# A nanobody on a response regulatory domain

The surface covered here is a stretch of strand, with its flanking loops and helices, on a response regulatory domain-containing protein from Flavobacterium. It mixes aromatic and aliphatic side chains with acidic ones. The binder is a 126-residue nanobody.

Target sequence: MGAKHHIIVYDTTKGFSSFVKKHFGKTYPIATCTSKKKFSAAQFKSYTICFFIVNDISDLLNLVRLNTLEIPVVVGAASQILDSKIDYVKNERMFALDFSQSKEALLLQLQHYLQVLP

Starting nanobody: QVQLVESGGGLVQAGGSLRLSCAVSGRTDIILLTGWFRQAPGKEREFVAGITWSRGRTYVADSAKGRFTISRDNAKNSVYLQMDSLKPEDTALYYCAAGLILNLFTVDRPSQYDYWGQGTQVTVSS

This is the structural model for those sequences.
């Protein structure tokens, strides 16, 4: 399988990473980072796209540490308060997920990002 | 596929108000961002305002701040641009646009938008 992307998913609650593996795991190689303790920004450099879920404030700190990545980072926030704080981290490589829509719409968002991002 | 139809343009005197509407139809479940752009003759298409589809966060160009307000009606799948204190330099063809990606740094770039309406003319006389 000649996959366009090698995906890394940051999600400390594991639900989103399971969802991504279920729907995209046959198409793309997928790695996960589910532990803040094991987080290393250097780990992310070897992938082509990052899906990053912010579940609390400490996840924002790790998102900031990814600010120098050369790959697209697609960011989702668990709450509206956390979503507003992502604005302070934004750069041209960071894209947003809309978590307030259905799972079907979320799947289409992810599929579209995988198709259009380098 | 997504379709956008603008309405509400017209002729108005300086200092007046207009409300533009954009009816969005088709696969609205894939839209992350909508916005208004304008283009005067001989000029490039210019960002006016944007709004995120579900959470409704708004972005307004500096030239429109304090005068224009973007809003969305979820029940009607419609996006609105309320334009107050209109000036002759606001005269342009106004386009509604929708994007399937959302980069918060580049909401003002036409390249972020995948679908475009045909435009509605706004003419502001002095």

Numbering runs sequentially along each chain and follows no antibody scheme. All structures and binding effects below are model predictions, not experimental findings. Each variant is built on, and compared with, the best design so far, called the incumbent. Replaced residues always belong to the nanobody.

## The aromatic patch

The first variant has isoleucine in place of Leu32 and threonine in place of Ile101. Leu32, in CDR1, rests against the target's Gln109 and Tyr113, and Ile101, in CDR3, against its Phe95 and Tyr113. Our model suggests that the pair hinders recognition. No reliable placement emerges, and either replacement could be responsible.

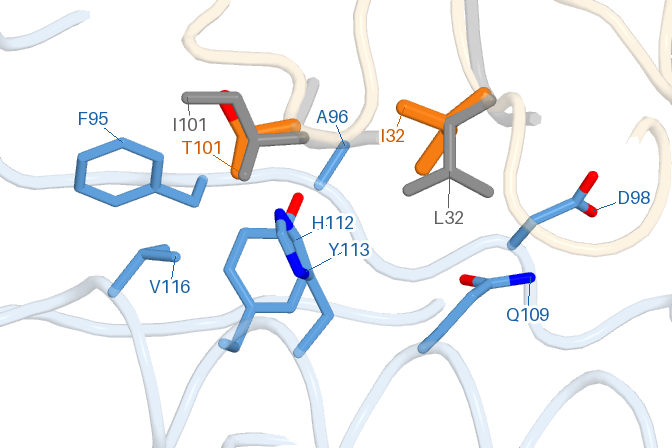
Isoleucine in place of Leu32 and threonine in place of Ile101 near the target's Phe95, Gln109 and Tyr113, with old side chains gray, new ones orange and target residues blue. Dashes in these pictures mark polar contacts in a single prediction; the text counts only contacts that most of the models share.

Next come methionine in place of Arg27, a CDR1 residue that grazes the target's Leu108, and tyrosine in place of Ile101. Under these replacements, predicted binding is much worse. The complex is too uncertain to read, though a ring at 101 might crowd the target's own rings.

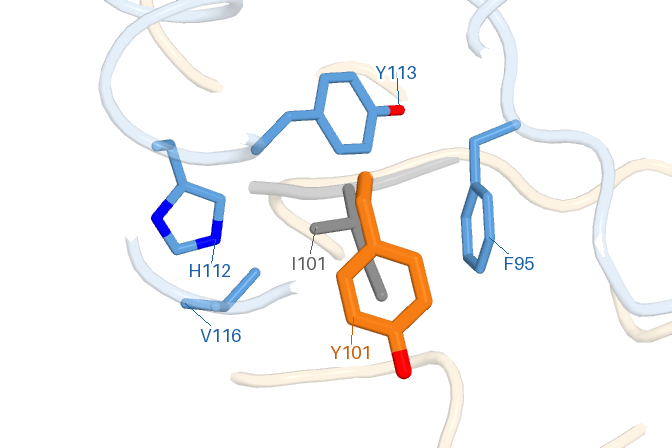
Tyrosine in place of Ile101, with the target's Phe95, His112 and Tyr113.

## The flanks and the central strand

Threonine in place of Leu32 is paired with phenylalanine in place of Arg55. This CDR2 arginine forms a salt bridge with the target's Asp83 and a hydrogen bond to its Ser79 backbone. The predicted result is a large loss relative to the incumbent. The model settles on no arrangement, but phenylalanine's side chain can supply neither polar bond.

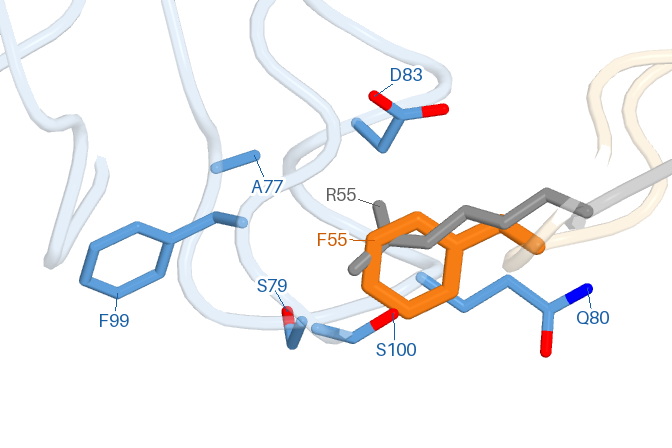
Phenylalanine in place of Arg55, with the target's Ser79, Gln80 and Asp83.

In CDR3, another variant carries tyrosine in place of Asn103 and isoleucine in place of Leu104. Asn103 hydrogen-bonds to the target's backbone at Glu92 and Met94, while Leu104 leans on its Lys90. Modelled binding worsens sharply, with no dependable structure. A bulky ring and a branch close to the backbone could each disturb this loop.

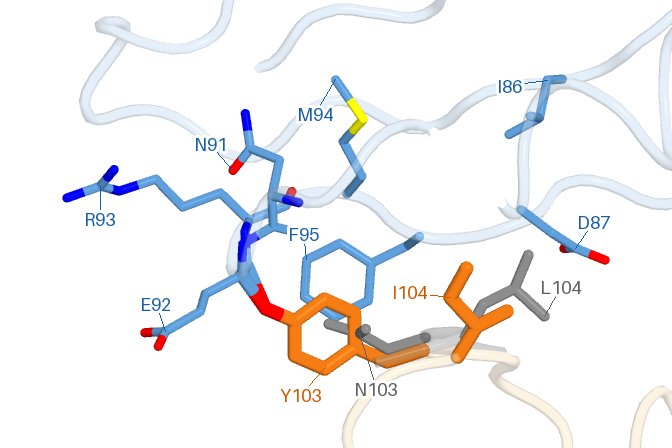
Tyrosine in place of Asn103 and isoleucine in place of Leu104, with the target's Glu92, Met94 and Phe95.

Phenylalanine in place of Ile101 comes with glutamate in place of Asp29, a CDR1 residue that brushes the target's Gln101, Ala105 and Leu108. The model suggests that they greatly hinder recognition. Placement is unresolved, but this second setback with a ring at 101 is consistent with limited room there.

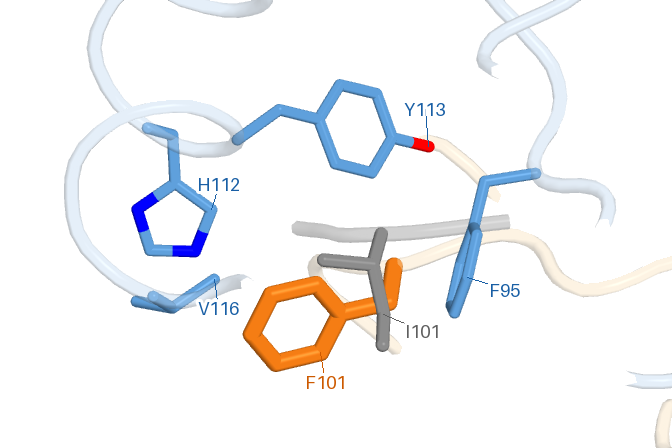
Phenylalanine in place of Ile101, with the target's Phe95, His112 and Tyr113.

Leucine in place of Arg57 removes a CDR2 salt bridge to the target's Asp87, and methionine in place of Leu104 alters the residue beside its Lys90. With both, binding is expected to be far worse. No trustworthy complex results; the missing charge pair is one plausible cause.

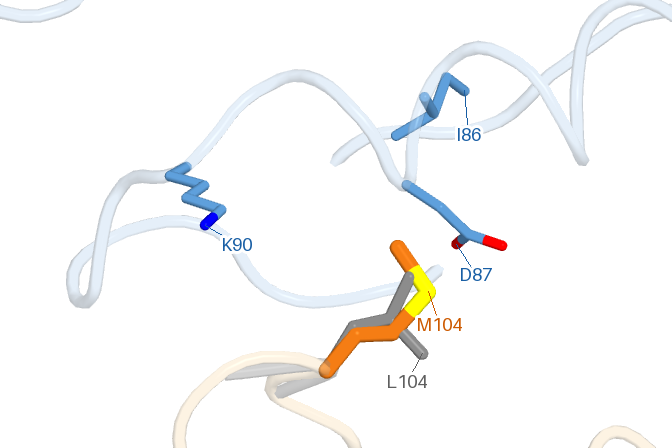
Methionine in place of Leu104, with the target's Ile86, Asp87 and Lys90.

Tyrosine in place of Leu32 and asparagine in place of Arg55 change the residues facing the target's Tyr113 and Asp83, respectively. The computed result is a heavy loss against the incumbent, again without a clear binding position. Asparagine lacks arginine's reach and charge, and tyrosine may fit leucine's space poorly.

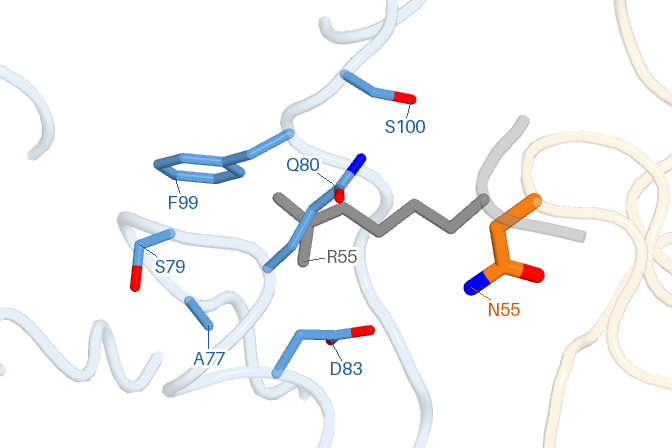
Asparagine in place of Arg55, with the target's Ser79, Gln80 and Asp83.

A further variant has glycine in place of Ile30, serine in place of Ile101 and valine in place of Leu102. Ile30 touches the target's Leu108; Leu102 lies against its Ala96, their backbones hydrogen-bonded. Predicted binding worsens greatly. The geometry is uncertain, but shrinking three nonpolar side chains together probably sacrifices buried surface.

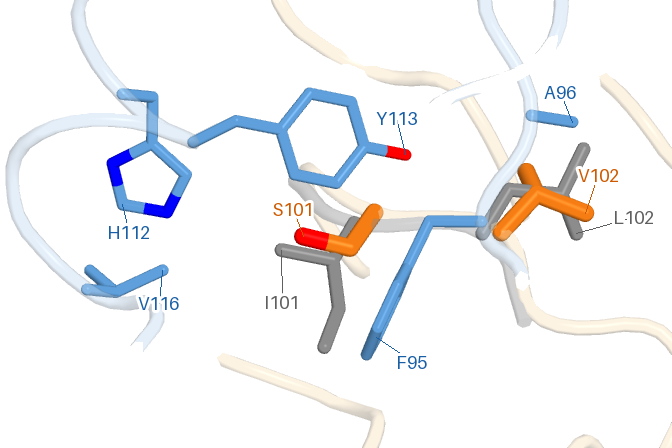
Valine in place of Leu102 and serine in place of Ile101, overlaid on the incumbent's pose near the target's Phe95, Ala96 and Tyr113.

## The rim of the site

Leucine in place of Asp29 and threonine in place of Ile101 are combined with alanine in place of Phe105. Asp29 only skims the target, Ile101 meets its aromatic patch, and Phe105 covers its Asn91 and Glu92. Our model suggests that the combination greatly enhances recognition, and it becomes the incumbent.

Leu29 now nestles against the target's Glu104, Ala105 and Leu108, a largely nonpolar setting that plausibly suits leucine better than aspartate. Thr101 retains contact with the target's Tyr113, while Ala105 of the nanobody meets its Lys90, Asn91 and Glu92. No replacement can be credited alone. Threonine at 101 also appears in the first variant, so it is evidently acceptable in the right company.

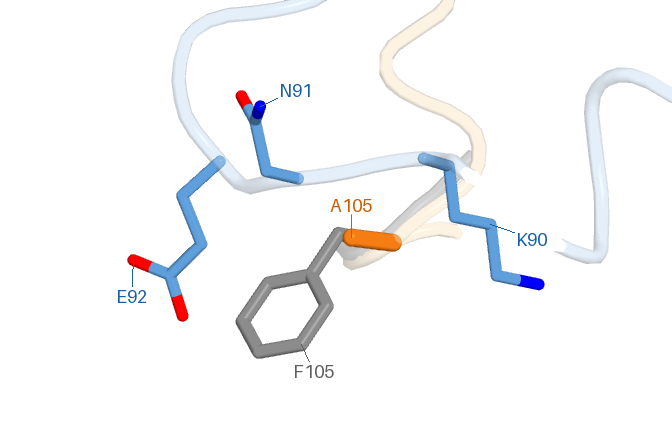
Alanine in place of Phe105, with the target's Lys90, Asn91 and Glu92.

## The acidic edges

The next variant has tyrosine in place of Arg55 and arginine in place of Asn103. In the new incumbent, Arg55 hydrogen-bonds to the target's Ala77 and Ser79 backbone, without the Asp83 salt bridge, and Asn103 bonds to its Glu92 backbone. Under these replacements, predicted binding is better, and both are carried forward.

Tyr55 keeps the bond to Ala77, presumably through the hydroxyl that phenylalanine lacks. Arg103 keeps its backbone bond and adds a salt bridge to the target's Glu92, while the nanobody's Arg109 loses one. The nanobody's Leu104 also gains contact with the target's Phe95. Pairing Glu92 from position 103 may seat the loop more snugly.

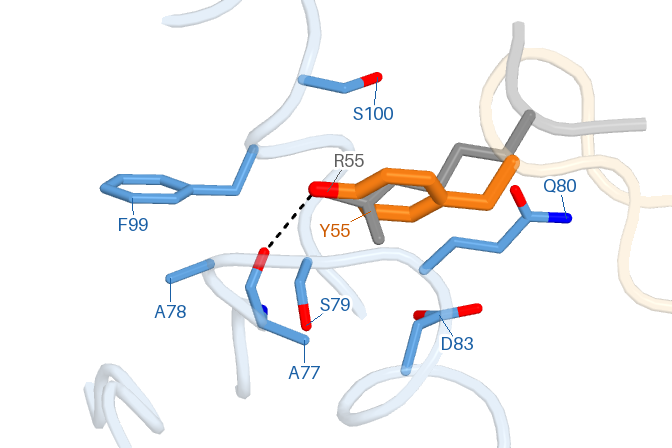
Tyrosine in place of Arg55, with the target's Ala77, Ser79, Gln80 and Asp83.

Arginine then returns in place of Tyr55, together with arginine in place of Leu100, a CDR3 residue that rests on the target's His112. The modelled result is a gain over the incumbent, and both replacements stay.

Arg55 bonds to the target's Ala77 and Ser79 backbone and regains the Asp83 salt bridge. Arg100 and Thr101 each hydrogen-bond to the target's His112. Arginine's long stem and polar tip probably let it both pack and bond at these sites, though the two contributions cannot be separated.

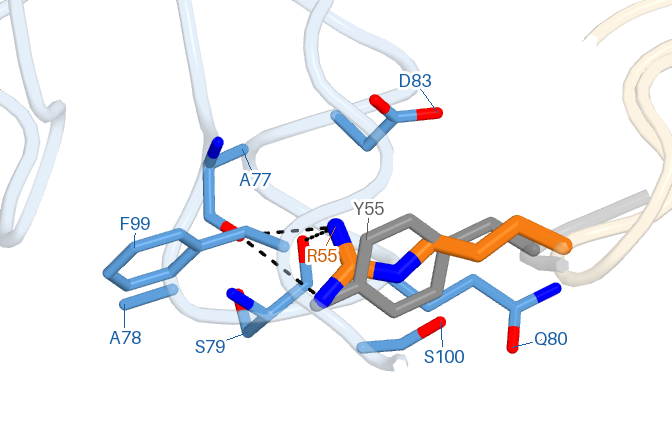
Arginine in place of Tyr55, with the target's Ala77, Ser79 and Asp83.

## The contacts around Asp83 and Asp87

Isoleucine in place of Leu32 is now joined by leucine in place of Arg57 and histidine in place of Tyr59. Leu32 still lies on the target's Gln109 and Tyr113, Arg57 bridges its Asp83 and Asp87, and Tyr59 hydrogen-bonds to that Asp87. Computed binding worsens steeply. Ile32 shifts toward the target's Ala96, Leu97 and Asp98, Leu57 forms no salt bridge, and His59 hardly reaches Asp87. Leaving that acid without its partners is a likely cost.

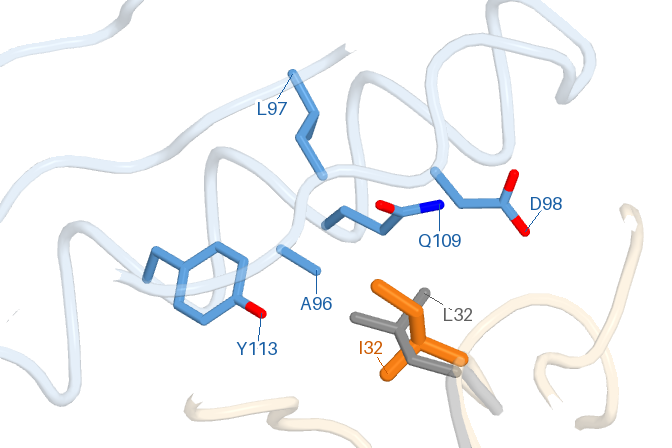
Isoleucine in place of Leu32, with the target's Ala96, Asp98, Gln109 and Tyr113.

Phenylalanine in place of Arg55 is tried with glutamate in place of Leu104. By now Leu104 contacts the target's Lys90, Met94, Phe95 and Ala96 and pairs backbones with Met94. The model suggests that this variant severely hinders recognition. Phe55 keeps arginine's packing but none of its polar bonds, and Glu104 touches only the target's Tyr88. A charge seems ill suited to leucine's mostly nonpolar niche, and the CDR2 bonds to Asp87 disappear too.

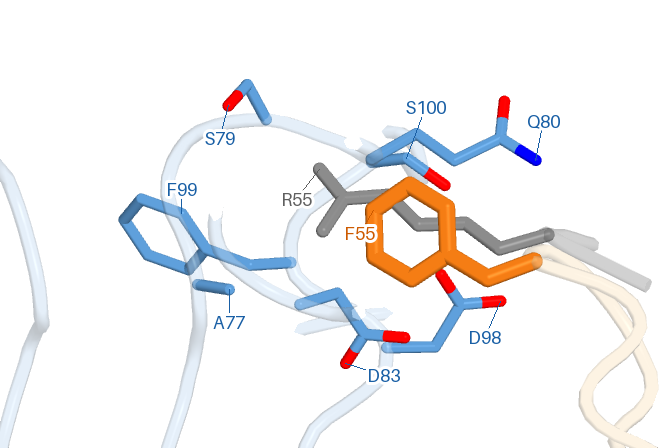
Phenylalanine in place of Arg55, with the target's Ser79, Gln80, Asp83 and Ser100.

## The strand and the CDR2 loop

Another variant has arginine in place of Ser54, glycine in place of Leu102 and leucine in place of Ala105. Ser54 hydrogen-bonds to the target's Asp98 and Gln101, Leu102 pairs with its Ala96, and the nanobody's Ala105 touches its Glu92. Under these replacements, predicted binding is much worse. No credible placement remains to explain why, although glycine may loosen the strand pairing.

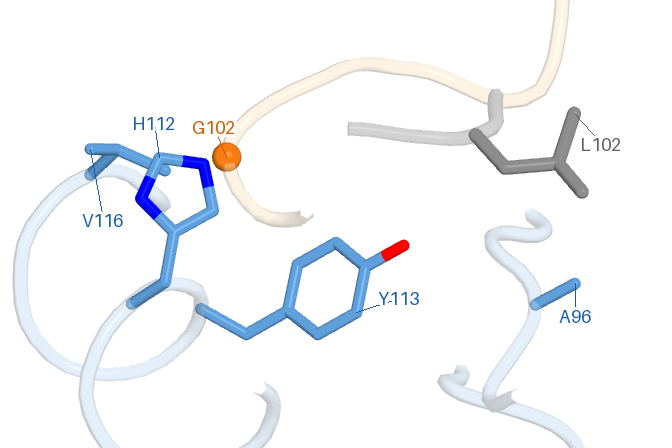
Glycine in place of Leu102, overlaid on the incumbent's pose near the target's Ala96 and Tyr113.

Asparagine in place of Arg55 and tryptophan in place of Tyr59 alter partners of the target's Asp83 and Asp87. The predicted result is a large loss relative to the incumbent. Asn55 hydrogen-bonds to Asp83 but loses the salt bridge and the bonds to the target's Ala77 and Ser79, while Trp59 scarcely meets Asp87. Reach and donor position both appear to matter.

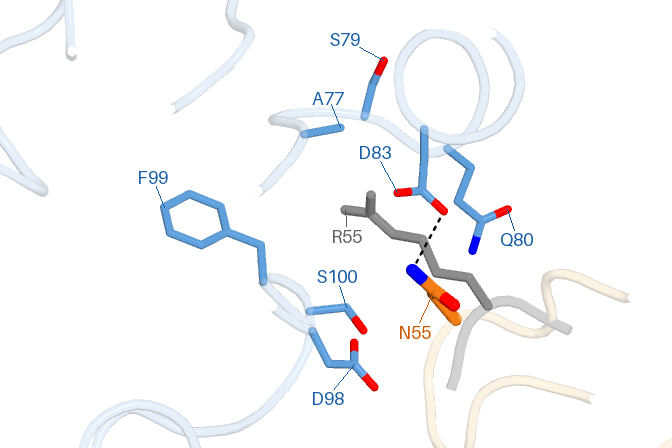
Asparagine in place of Arg55, with the target's Ala77, Ser79 and Asp83.

## The whole interface

The best design is the incumbent carrying Leu29, Arg100, Thr101, Arg103 and Ala105, with its original Arg55 restored. It is predicted to bind far better than the starting nanobody, through a confidently modelled interface.

Final nanobody: QVQLVESGGGLVQAGGSLRLSCAVSGRTLIILLTGWFRQAPGKEREFVAGITWSRGRTYVADSAKGRFTISRDNAKNSVYLQMDSLKPEDTALYYCAAGRTLRLATVDRPSQYDYWGQGTQVTVSS

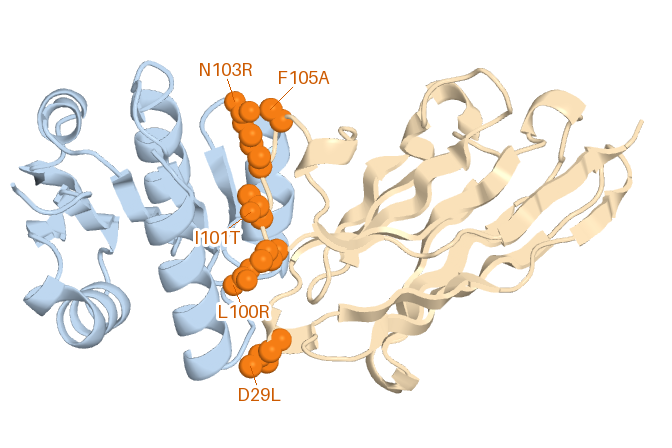
The final complex, with the target pale blue, the nanobody pale orange and side chains that differ from the start as orange spheres.

The predictions favor a nonpolar center between polar anchors. Leucines at nanobody positions 102 and 104 pair with the target's strand, Leu32 covers its Tyr113, and Leu29 meets its Leu108. Arginines at 55, 57 and 103 answer the target's Asp83, Asp87 and Glu92, supported by hydrogen bonds from Ser54 and Tyr59. Arg100 and Thr101 engage the target's His112, and a small side chain suffices at 105.

The models disfavor variants with rings at 101, a smaller residue at 102, leucine at 57, phenylalanine or asparagine at 55, or any of the replacements tried at 32, 59 and 104. Because every variant combines replacements, these preferences are inferences about each position.